Interviewer: The target is the DUF4376 domain-containing protein from Neptunomonas japonica: MKTLLHNSPPEILALRKKAHRDSEVSKILVTTSTGKVFDGDEKSQDRMARVVAVGEAGMTTQWKMADNSTQTATWEEIKEALLLAGQAQTNVWVA

The starting antibody Fv, numbered sequentially along each chain, is: VH: QVQLVQSGAEVKKPGSSVKVSCKASGGNFNTILIIWVRQAPGQGLEWMGRIGPLLGITNYAQKFQGRVTITADKSTTTAYMELSSLRSEDTAVYYCAREDQLIPDIGAEDWGQGTLVTVSS VL: DIQMTQSPSTLSASVGDRVTITCRASQSISDALAWYQQKPGKAPKLLIYKADNLLSGVPSRFSGSGSGTEFTLTISSLQPDDFATYYCQQIYSDPPTFGQGTKLEIK

Backbone model:
């Protein structure tokens, strides 16, 4: 709650906005064209990016899905998930 | 908030093919799934397949595997469904619909108006 | 494929009635179930997602419940606009199958 009796300095308002964006990014979930739901938080994006960078089309890996199940995911699915999560994060930043 | 406009009705002969278009406007074409669902006269809804336009990745129901091809053109924000080797049983209204890739498990929020395909001699 | 079975296939009711439509999955689908309403000549309209979440703009007389294999759609006080065919759909695994539909008719 923001009141007229509470004058927050600009740096405190900036910290509150950052905390909200961080919270929304931590909740990102994406559904690939193959119907799988991936966590899309920044840590998950980092792991996806490492797989995309060192892998290639046709490769597979075991991946922990958003529902905590472990499934075989293709390099293509992980690339799609990474790109979608990046777009979701961009949506949070420009909102 | 995504509007889907489909191509017009078609009359086809058995053995031929049909290609139905689905133009999407509004939203971000690269973060949606376009799904195709058909409904024979007096019958229920039948899921055919979907495409994620971002990378062009598709998935088809086994019943249609080998006969259906779903594509997307990102530059025109248009998806296409082509069904080959048509039979009279393929007479149906064909719908495209949109699901969100950034919010899981919602289902199909926006639907095209439907395209009647009639297969007869 | 996961089979979705709706009951009843046809339901006759009067304005003001409370009606319940059931959808059963052949295996657990968690809460990954959607309900659609379809009127003759129109595309389906999404009503409920994740079993019990009402889509914005859908009247509050509609509600959903269930998880696992058994799900219900309830209309608490039937209105003239509610006479339609209702479909459930599982979106848990591919292919995301529909139930066969329940036609809700005026008595």
């Amino acid at each position: 709650m923001k009141t007229l009796l509470h004058n927050s300095p600009p740096e405190i308002l900036a910290l509150r906005k950052k905390a909200h964006r961080d919270s929304e990014v931590s909740k990102i979930l994406v559904t690939t064209s193959t119907g799988k739901v991936f966590d899309g938080d920044e840590k998950s994006q980092d792991r996806m990016a490492r797989v995309v960078a060192v892998g290639e089309a046709g490769m597979t890996t075991q991946w922990k899905m958003a529902d905590n199940s472990t499934q075989t995911a293709t390099w293509e699915e992980i690339k799609e998930a990474l790109l979608l999560a990046g777009q979701a994060q961009t949506n949070v930043w420009v909102a | 908030q995504v509007q889907l406009v489909q191509s017009g009705a078609e009359v086809k002969k058995p053995g031929s093919s049909v290609k139905v278009s689905c133009k999407a406007s509004g939203g971000n074409f690269n973060t949606i799934l376009i799904i195709w669902v058909r409904q024979a006269p007096g019958q229920g809804l039948e899921w055919m397949g979907r495409i994620g336009p971002l990378l062009g990745i598709t998935n088809y129901a086994q019943k249609f595997q080998g006969r259906v091809t779903i594509t997307a053109d990102k530059s025109t924000t248009t998806a296409y469904m082509e069904l080959s080797s048509l039979r009279s049983e393929d007479t149906a209204v064909y719908y495209c619909a949109r699901e969100d890739q950034l919010i899981p498990d919602i289902g199909a929020e926006d639907w095209g108006q439907g395209t009647l395909v009639t297969v007869s001699s | 494929d996961i089979q979705m079975t709706q009951s009843p296939s046809t339901l006759s009711a009067s304005v003001g009635d409370r009606v319940t439509i059931t959808c059963r999955a052949s295996q657990s689908i968690s809460d990954a179930l959607a309900w659609y309403q379809q009127k003759p000549g129109k595309a389906p309209k999404l009503l409920i997602y994740k079993a019990d979440n009402l889509l914005s703009g859908v009247p509050s007389r509609f509600s959903g419940s269930g998880s696992g294999t058994e799900f219900t759609l309830t209309i608490s006080s039937l209105q003239p606009d509610d006479f339609a065919t209702y479909y459930c759909q599982q979106i848990y695994s591919d292919p995301p199958t529909f139930g066969q539909g329940t036609k809700l008719e005026i008595k």

Designer: None of these binders has been made or assayed, so every structure and outcome is computed rather than measured.

Interviewer: The first trial swaps VH Leu54 to Gly and Leu55 to Ile. What happens?

Designer: A large predicted loss. In the starting design, these CDR-H2 leucines lie against a target helix, Leu54 on Leu83 and Leu84, Leu55 on Lys79 and Glu80. The variant has no reliable pose. Glycine removes a hydrophobic side chain and isoleucine reshapes another, so either could be responsible. The starting design remains the template, the best so far.

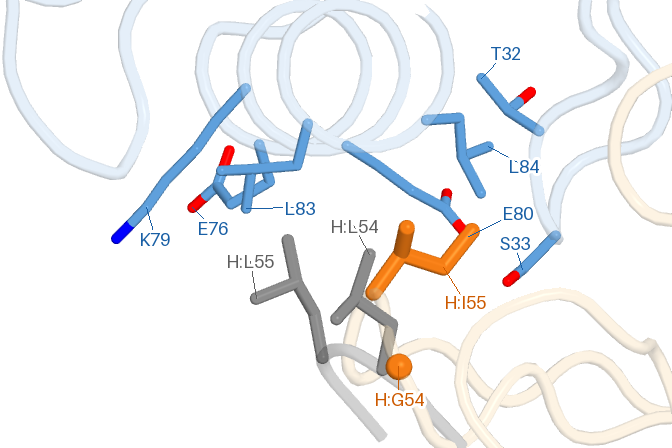
VH Leu54 to Gly and Leu55 to Ile are overlaid on the template's pose near target Lys79, Glu80, Leu83 and Leu84, with old side chains gray, new ones orange and target residues blue. Here and below, any dashes link polar atoms that lie close in one sampled model; the text counts only contacts that most of the models share.

Interviewer: What about VH Asn30 to Ser with Leu54 to Ile?

Designer: The modelled interaction gets much weaker, and the binder cannot be placed with confidence. Asn30, in CDR-H1, only grazes target Leu84. Isoleucine keeps position 54 hydrophobic but branches closer to the backbone, which may spoil the fit, although the two swaps cannot be separated.

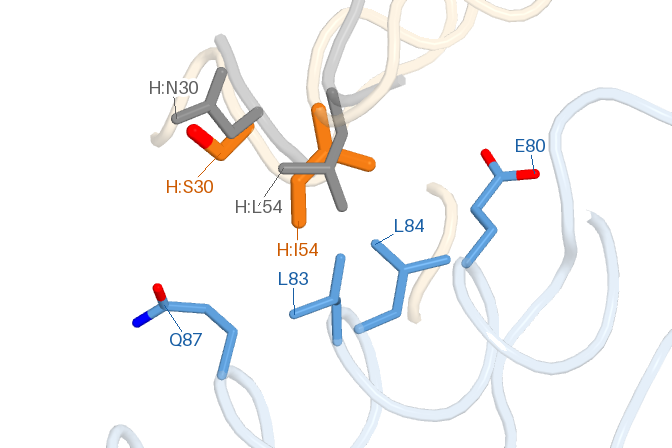
VH Asn30 to Ser and Leu54 to Ile appear with target Glu80, Leu83, Leu84 and Gln87.

Interviewer: And VH Leu55 to Asn, alone?

Designer: It is a far poorer predicted binder, with no dependable pose. Target Lys79 and Glu80 have charged tips, but their stems are hydrocarbon. Leucine probably covers those stems in a way that polar asparagine cannot.

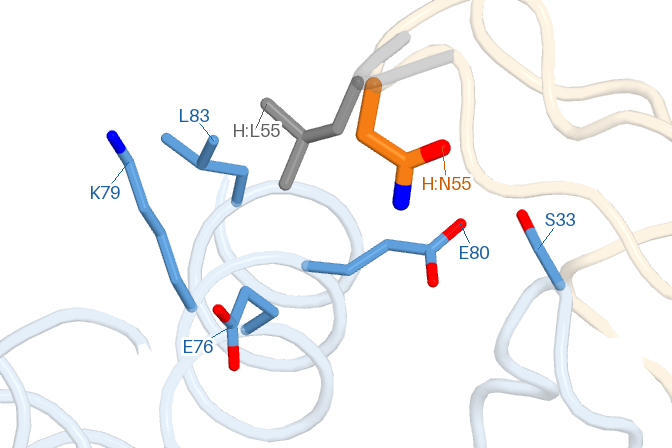
VH Leu55 to Asn is overlaid on the template's pose beside target Glu76, Lys79 and Glu80.

Interviewer: How does VH Gly52 to Ala fare?

Designer: It underperforms badly in silico. The backbone of Gly52, in CDR-H2, hydrogen bonds to Ser33 in a target loop, and with alanine the pose becomes uncertain. I infer that even a methyl group crowds this close approach or disturbs the shape of CDR-H2.

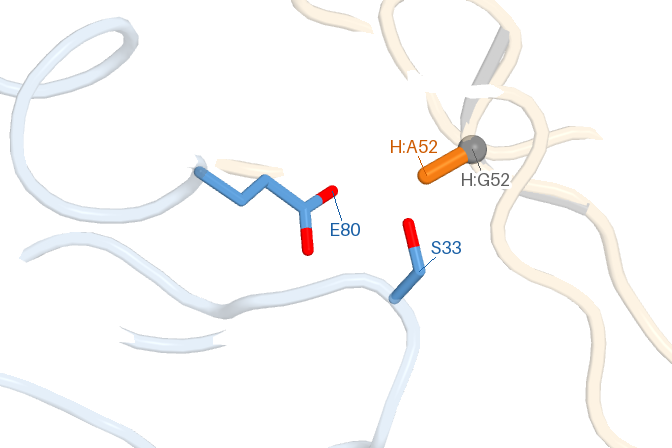
VH Gly52 to Ala is overlaid on the template's pose near target Ser33 and Glu80.

Interviewer: Next come VH Thr58 to Ala and VL Ile91 to Asn.

Designer: That is a predicted gain, and both swaps enter the template. Neither position, in CDR-H2 and CDR-L3 respectively, holds a steady target contact before or after. Elsewhere, VH Arg50 now rests against target Ser33 and VH Asn59 against Thr34, while VH Gly52 loses its hydrogen bond. The benefit may come indirectly from loops settling differently, and neither swap can take the credit alone.

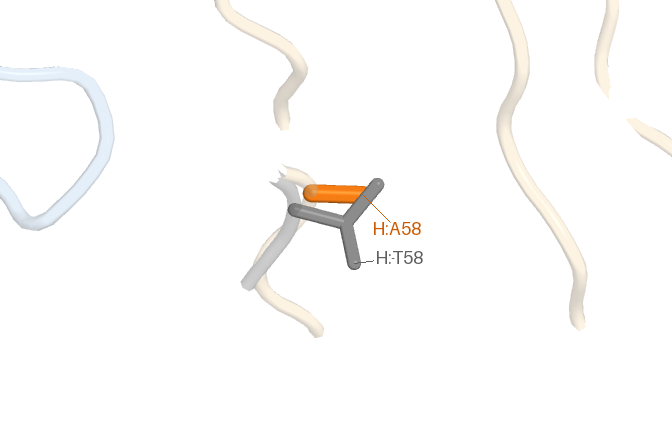
VH Thr58 to Ala is shown, with no target residue close enough to draw.

Interviewer: What does VH Leu54 to Arg do?

Designer: It is predicted to be strongly deleterious, leaving no trustworthy pose. Arginine brings a long, charged side chain to the greasy patch of target Leu83 and Leu84. This swap stands alone, and together with the glycine and isoleucine variants it suggests that the patch suits leucine's size and nonpolar shape.

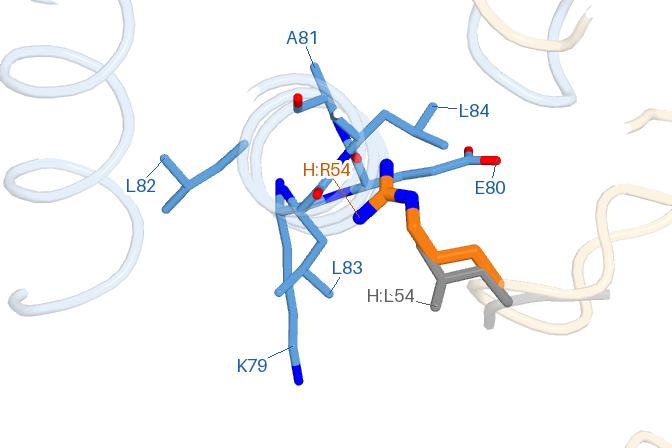
VH Leu54 to Arg is overlaid on the template's pose by target Glu80, Leu83 and Leu84.

Interviewer: Suppose VH Arg50 goes to Ser and Ile57 to Arg.

Designer: The predicted loss is large. In the template, both CDR-H2 residues press against target Ser33, and Arg50 also hydrogen bonds to its backbone. The variant finds no convincing pose. Serine may be too short to reach, or arginine may be a poor replacement for isoleucine's compact nonpolar surface.

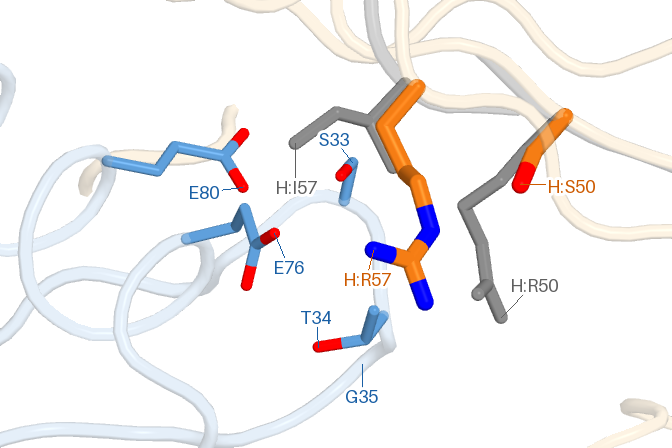
VH Arg50 to Ser and Ile57 to Arg are overlaid on the template's pose around target Ser33, Thr34 and Glu76.

Interviewer: How about VH Gly52 to Asn?

Designer: The modelled interaction is far weaker, with no settled pose. In this template Gly52 merely brushes target Ser33 and Glu80. Asparagine could offer hydrogen bonds, but it probably lacks the room to make them.

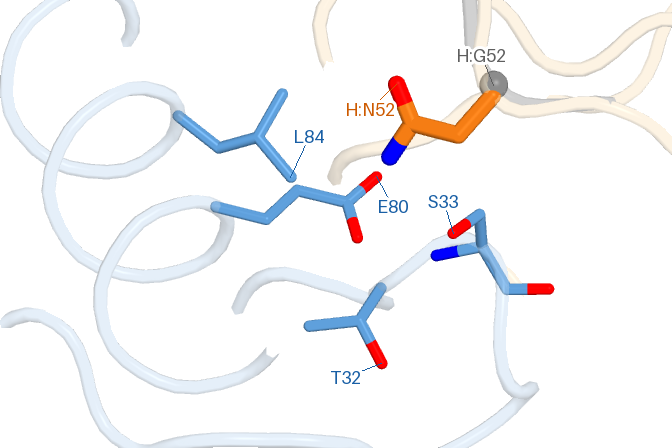
VH Gly52 to Asn is overlaid on the template's pose near target Thr32, Ser33 and Glu80.

Interviewer: And VH Gly52 to Tyr?

Designer: Also a much poorer predicted binder. Glycine's light contact gives way to an unreliable pose. Small, polar and aromatic replacements all lose here, which suggests that glycine's value lies in having no side chain.

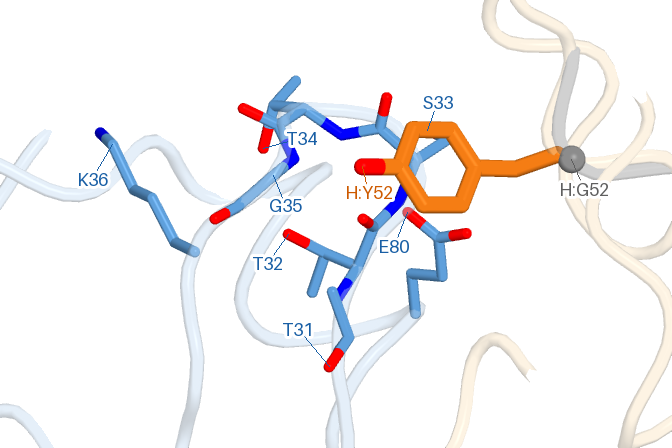
VH Gly52 to Tyr is overlaid on the template's pose among target Thr31, Ser33, Thr34 and Glu80.

Interviewer: What comes of VH Asn59 to Ser with VL Leu55 to Ala?

Designer: The pair outperforms the template in silico and is carried forward. Serine at this CDR-H2 position keeps asparagine's hydrogen bond to the backbone of target Ser33 but gives up the packing on Thr34, and VH Ile57 picks up contact with target Glu76. VL position 55, in CDR-L2, has no lasting target contact either way. The shorter serine might let CDR-H2 sit better, but the individual contributions are unresolved.

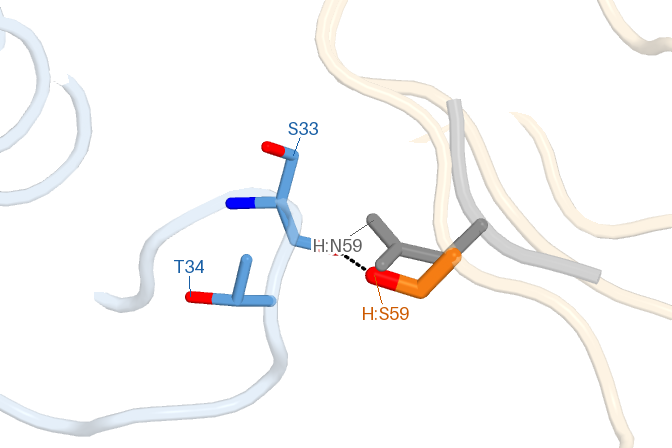
VH Asn59 to Ser is shown with target Ser33 and Thr34.

Interviewer: Take VH Thr31 to Gly together with VL Asp94 to Ser.

Designer: They give a large predicted loss. VH Thr31, in CDR-H1, sits against target Leu84 and Gln87, which glycine hardly reaches. VL position 94, in CDR-L3, just skims target Thr34 with either side chain. New hydrogen bonds, from VH Asn28 to target Gln87 and VH Arg50 to the Thr34 backbone, do not compensate. The lost threonine packing is the likelier cause, though it is not isolated.

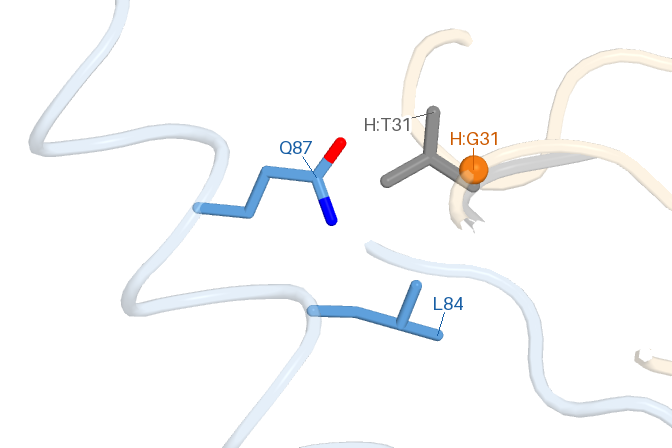
VH Thr31 to Gly is shown with target Leu84 and Gln87.

Interviewer: In CDR-H3, what about VH Gln101 to Phe and Leu102 to Ile?

Designer: These are predicted to be highly deleterious. Gln101 hydrogen bonds to the strand backbone at target Thr31 through both its main chain and its side chain, bonds to Glu80, and leans on Leu84. Its neighbour Leu102 covers target Leu84 and Ala88. No credible pose survives the swaps. Phenylalanine cannot supply the side-chain hydrogen bonds, and isoleucine may also fit the helix less well.

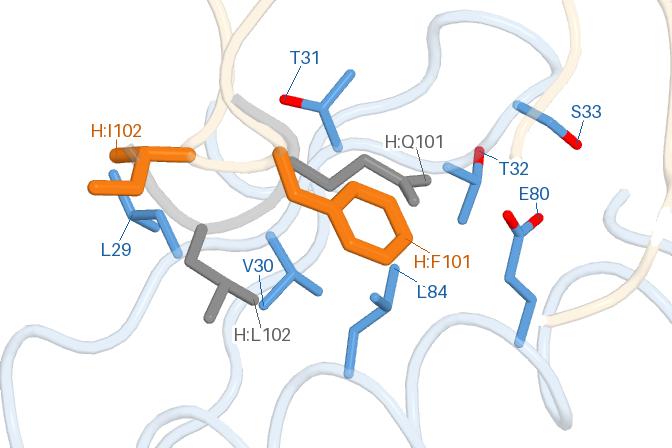
VH Gln101 to Phe and Leu102 to Ile are overlaid on the template's pose near target Thr31, Glu80 and Leu84.

Interviewer: And VH Arg50 to Gln with Pro104 to His?

Designer: The variant underperforms by a wide margin in silico, yet most contacts persist. Gln50 keeps the hydrogen bond to the target Ser33 backbone but loses the packing there. His104, in CDR-H3, lies on the target's strand residues Leu29 and Val37, as proline does. Those changes hardly explain so large a drop; proline's rigidity or nonpolar ring may matter.

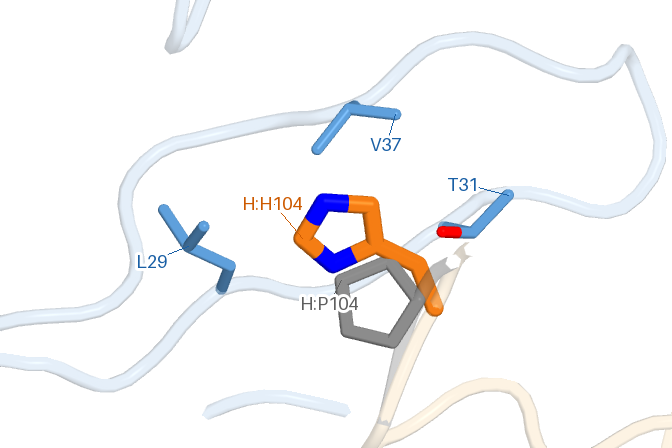
VH Pro104 to His is shown with target Leu29, Thr31 and Val37.

Interviewer: What is the effect of VH Asp105 to Gly?

Designer: The modelled interaction gets stronger, and this becomes the template. Neither aspartate nor glycine makes steady contact with the target, but neighbouring VH Pro104 now reaches target Val30 too. Removing the charge or freeing the backbone plausibly lets CDR-H3 settle against the hydrophobic strand surface.

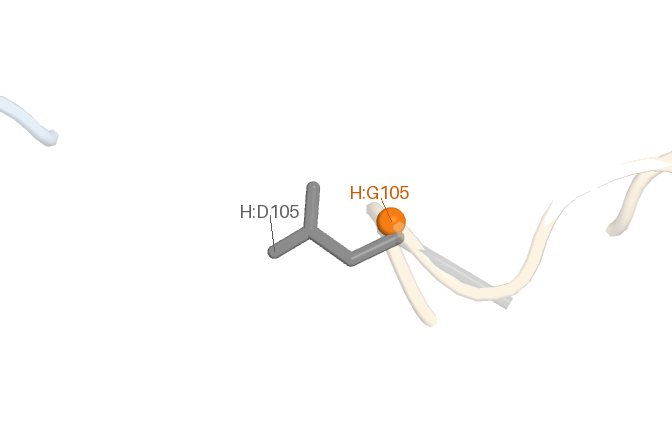
VH Asp105 to Gly is shown, with no target residue near enough to include.

Interviewer: How does VH Gln101 to Trp do?

Designer: It is a far poorer predicted binder, and its placement is uncertain. As with phenylalanine, a bulky ring replaces the slim amide that links target Thr31 and Glu80. With no accompanying swap, this points to glutamine's shape and hydrogen bonding as important in their own right.

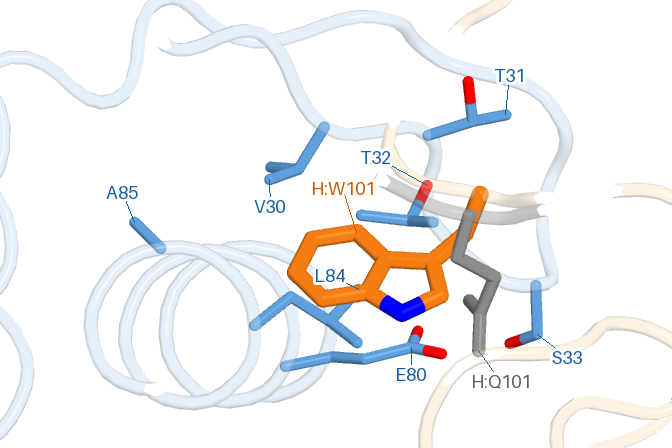
VH Gln101 to Trp is overlaid on the template's pose beside target Thr31, Glu80 and Leu84.

Interviewer: What about VH Leu33 to Ala with Leu102 to Phe?

Designer: The predicted loss is large, with no well-defined pose. In the template, Leu33 of CDR-H1 abuts target Ser33, while Leu102 lies over Leu84 and Ala88. Alanine could leave a gap and phenylalanine could crowd the helix. Both replacements of Leu102 come paired with another swap, so its preference remains tentative.

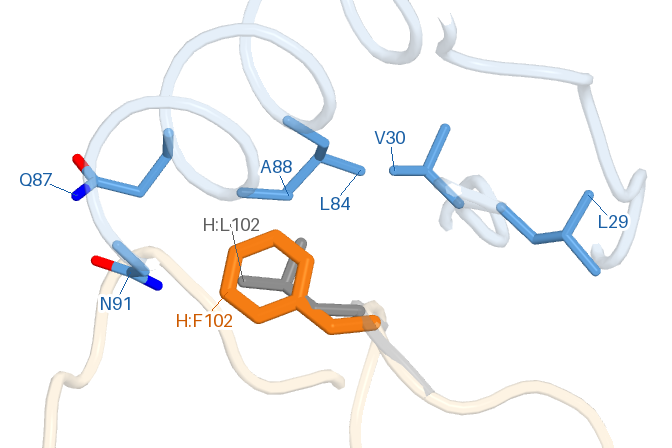
VH Leu102 to Phe is shown with target Leu29, Leu84, Gln87 and Ala88.

Interviewer: Which design comes out best overall?

Designer: The one carrying VH Thr58 to Ala, Asn59 to Ser and Asp105 to Gly, with VL Leu55 to Ala and Ile91 to Asn. It is a far better predicted binder than the start, with a confidently modelled interface: VH: QVQLVQSGAEVKKPGSSVKVSCKASGGNFNTILIIWVRQAPGQGLEWMGRIGPLLGIASYAQKFQGRVTITADKSTTTAYMELSSLRSEDTAVYYCAREDQLIPGIGAEDWGQGTLVTVSS VL: DIQMTQSPSTLSASVGDRVTITCRASQSISDALAWYQQKPGKAPKLLIYKADNLASGVPSRFSGSGSGTEFTLTISSLQPDDFATYYCQQNYSDPPTFGQGTKLEIK

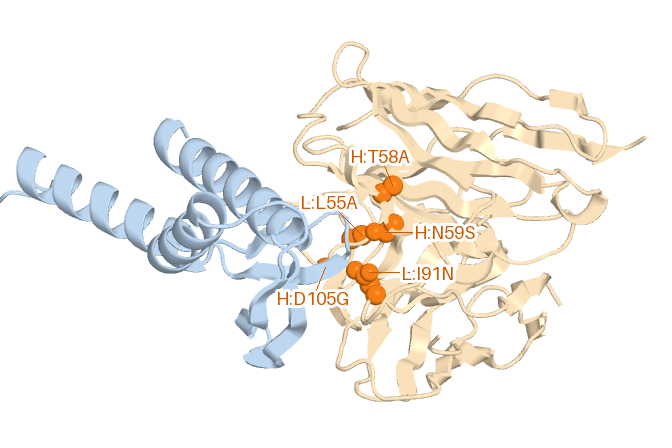
The whole final complex is shown with the target pale blue, the binder pale orange and side chains that differ from the start as orange spheres.

Interviewer: So what does this target want from a binder?

Designer: The predictions favor nonpolar cover along the target helix: VH Leu55 on Lys79 and Glu80, VH Leu54 on Leu83 and Leu84, VH Thr31 on Leu84 and Gln87, and VH Leu102 on Leu84 and Ala88. VH Gln101 bridges that helix and the strand at target Thr31 with hydrogen bonds, while VH Pro104 covers target Leu29, Val30 and Val37. Around target Ser33, they favor packing from VH Leu33, Arg50 and Ile57, hydrogen bonds from Arg50, Ser59 and the Ile57 backbone, and glycine at VH 52.

The clearest things to avoid are a side chain at VH 52, arginine at 54, asparagine at 55 and an aromatic ring at 101; the other side-chain preferences rest on paired swaps. The predicted gains come from keeping that core intact and changing residues at or beyond its edge, mostly to smaller ones.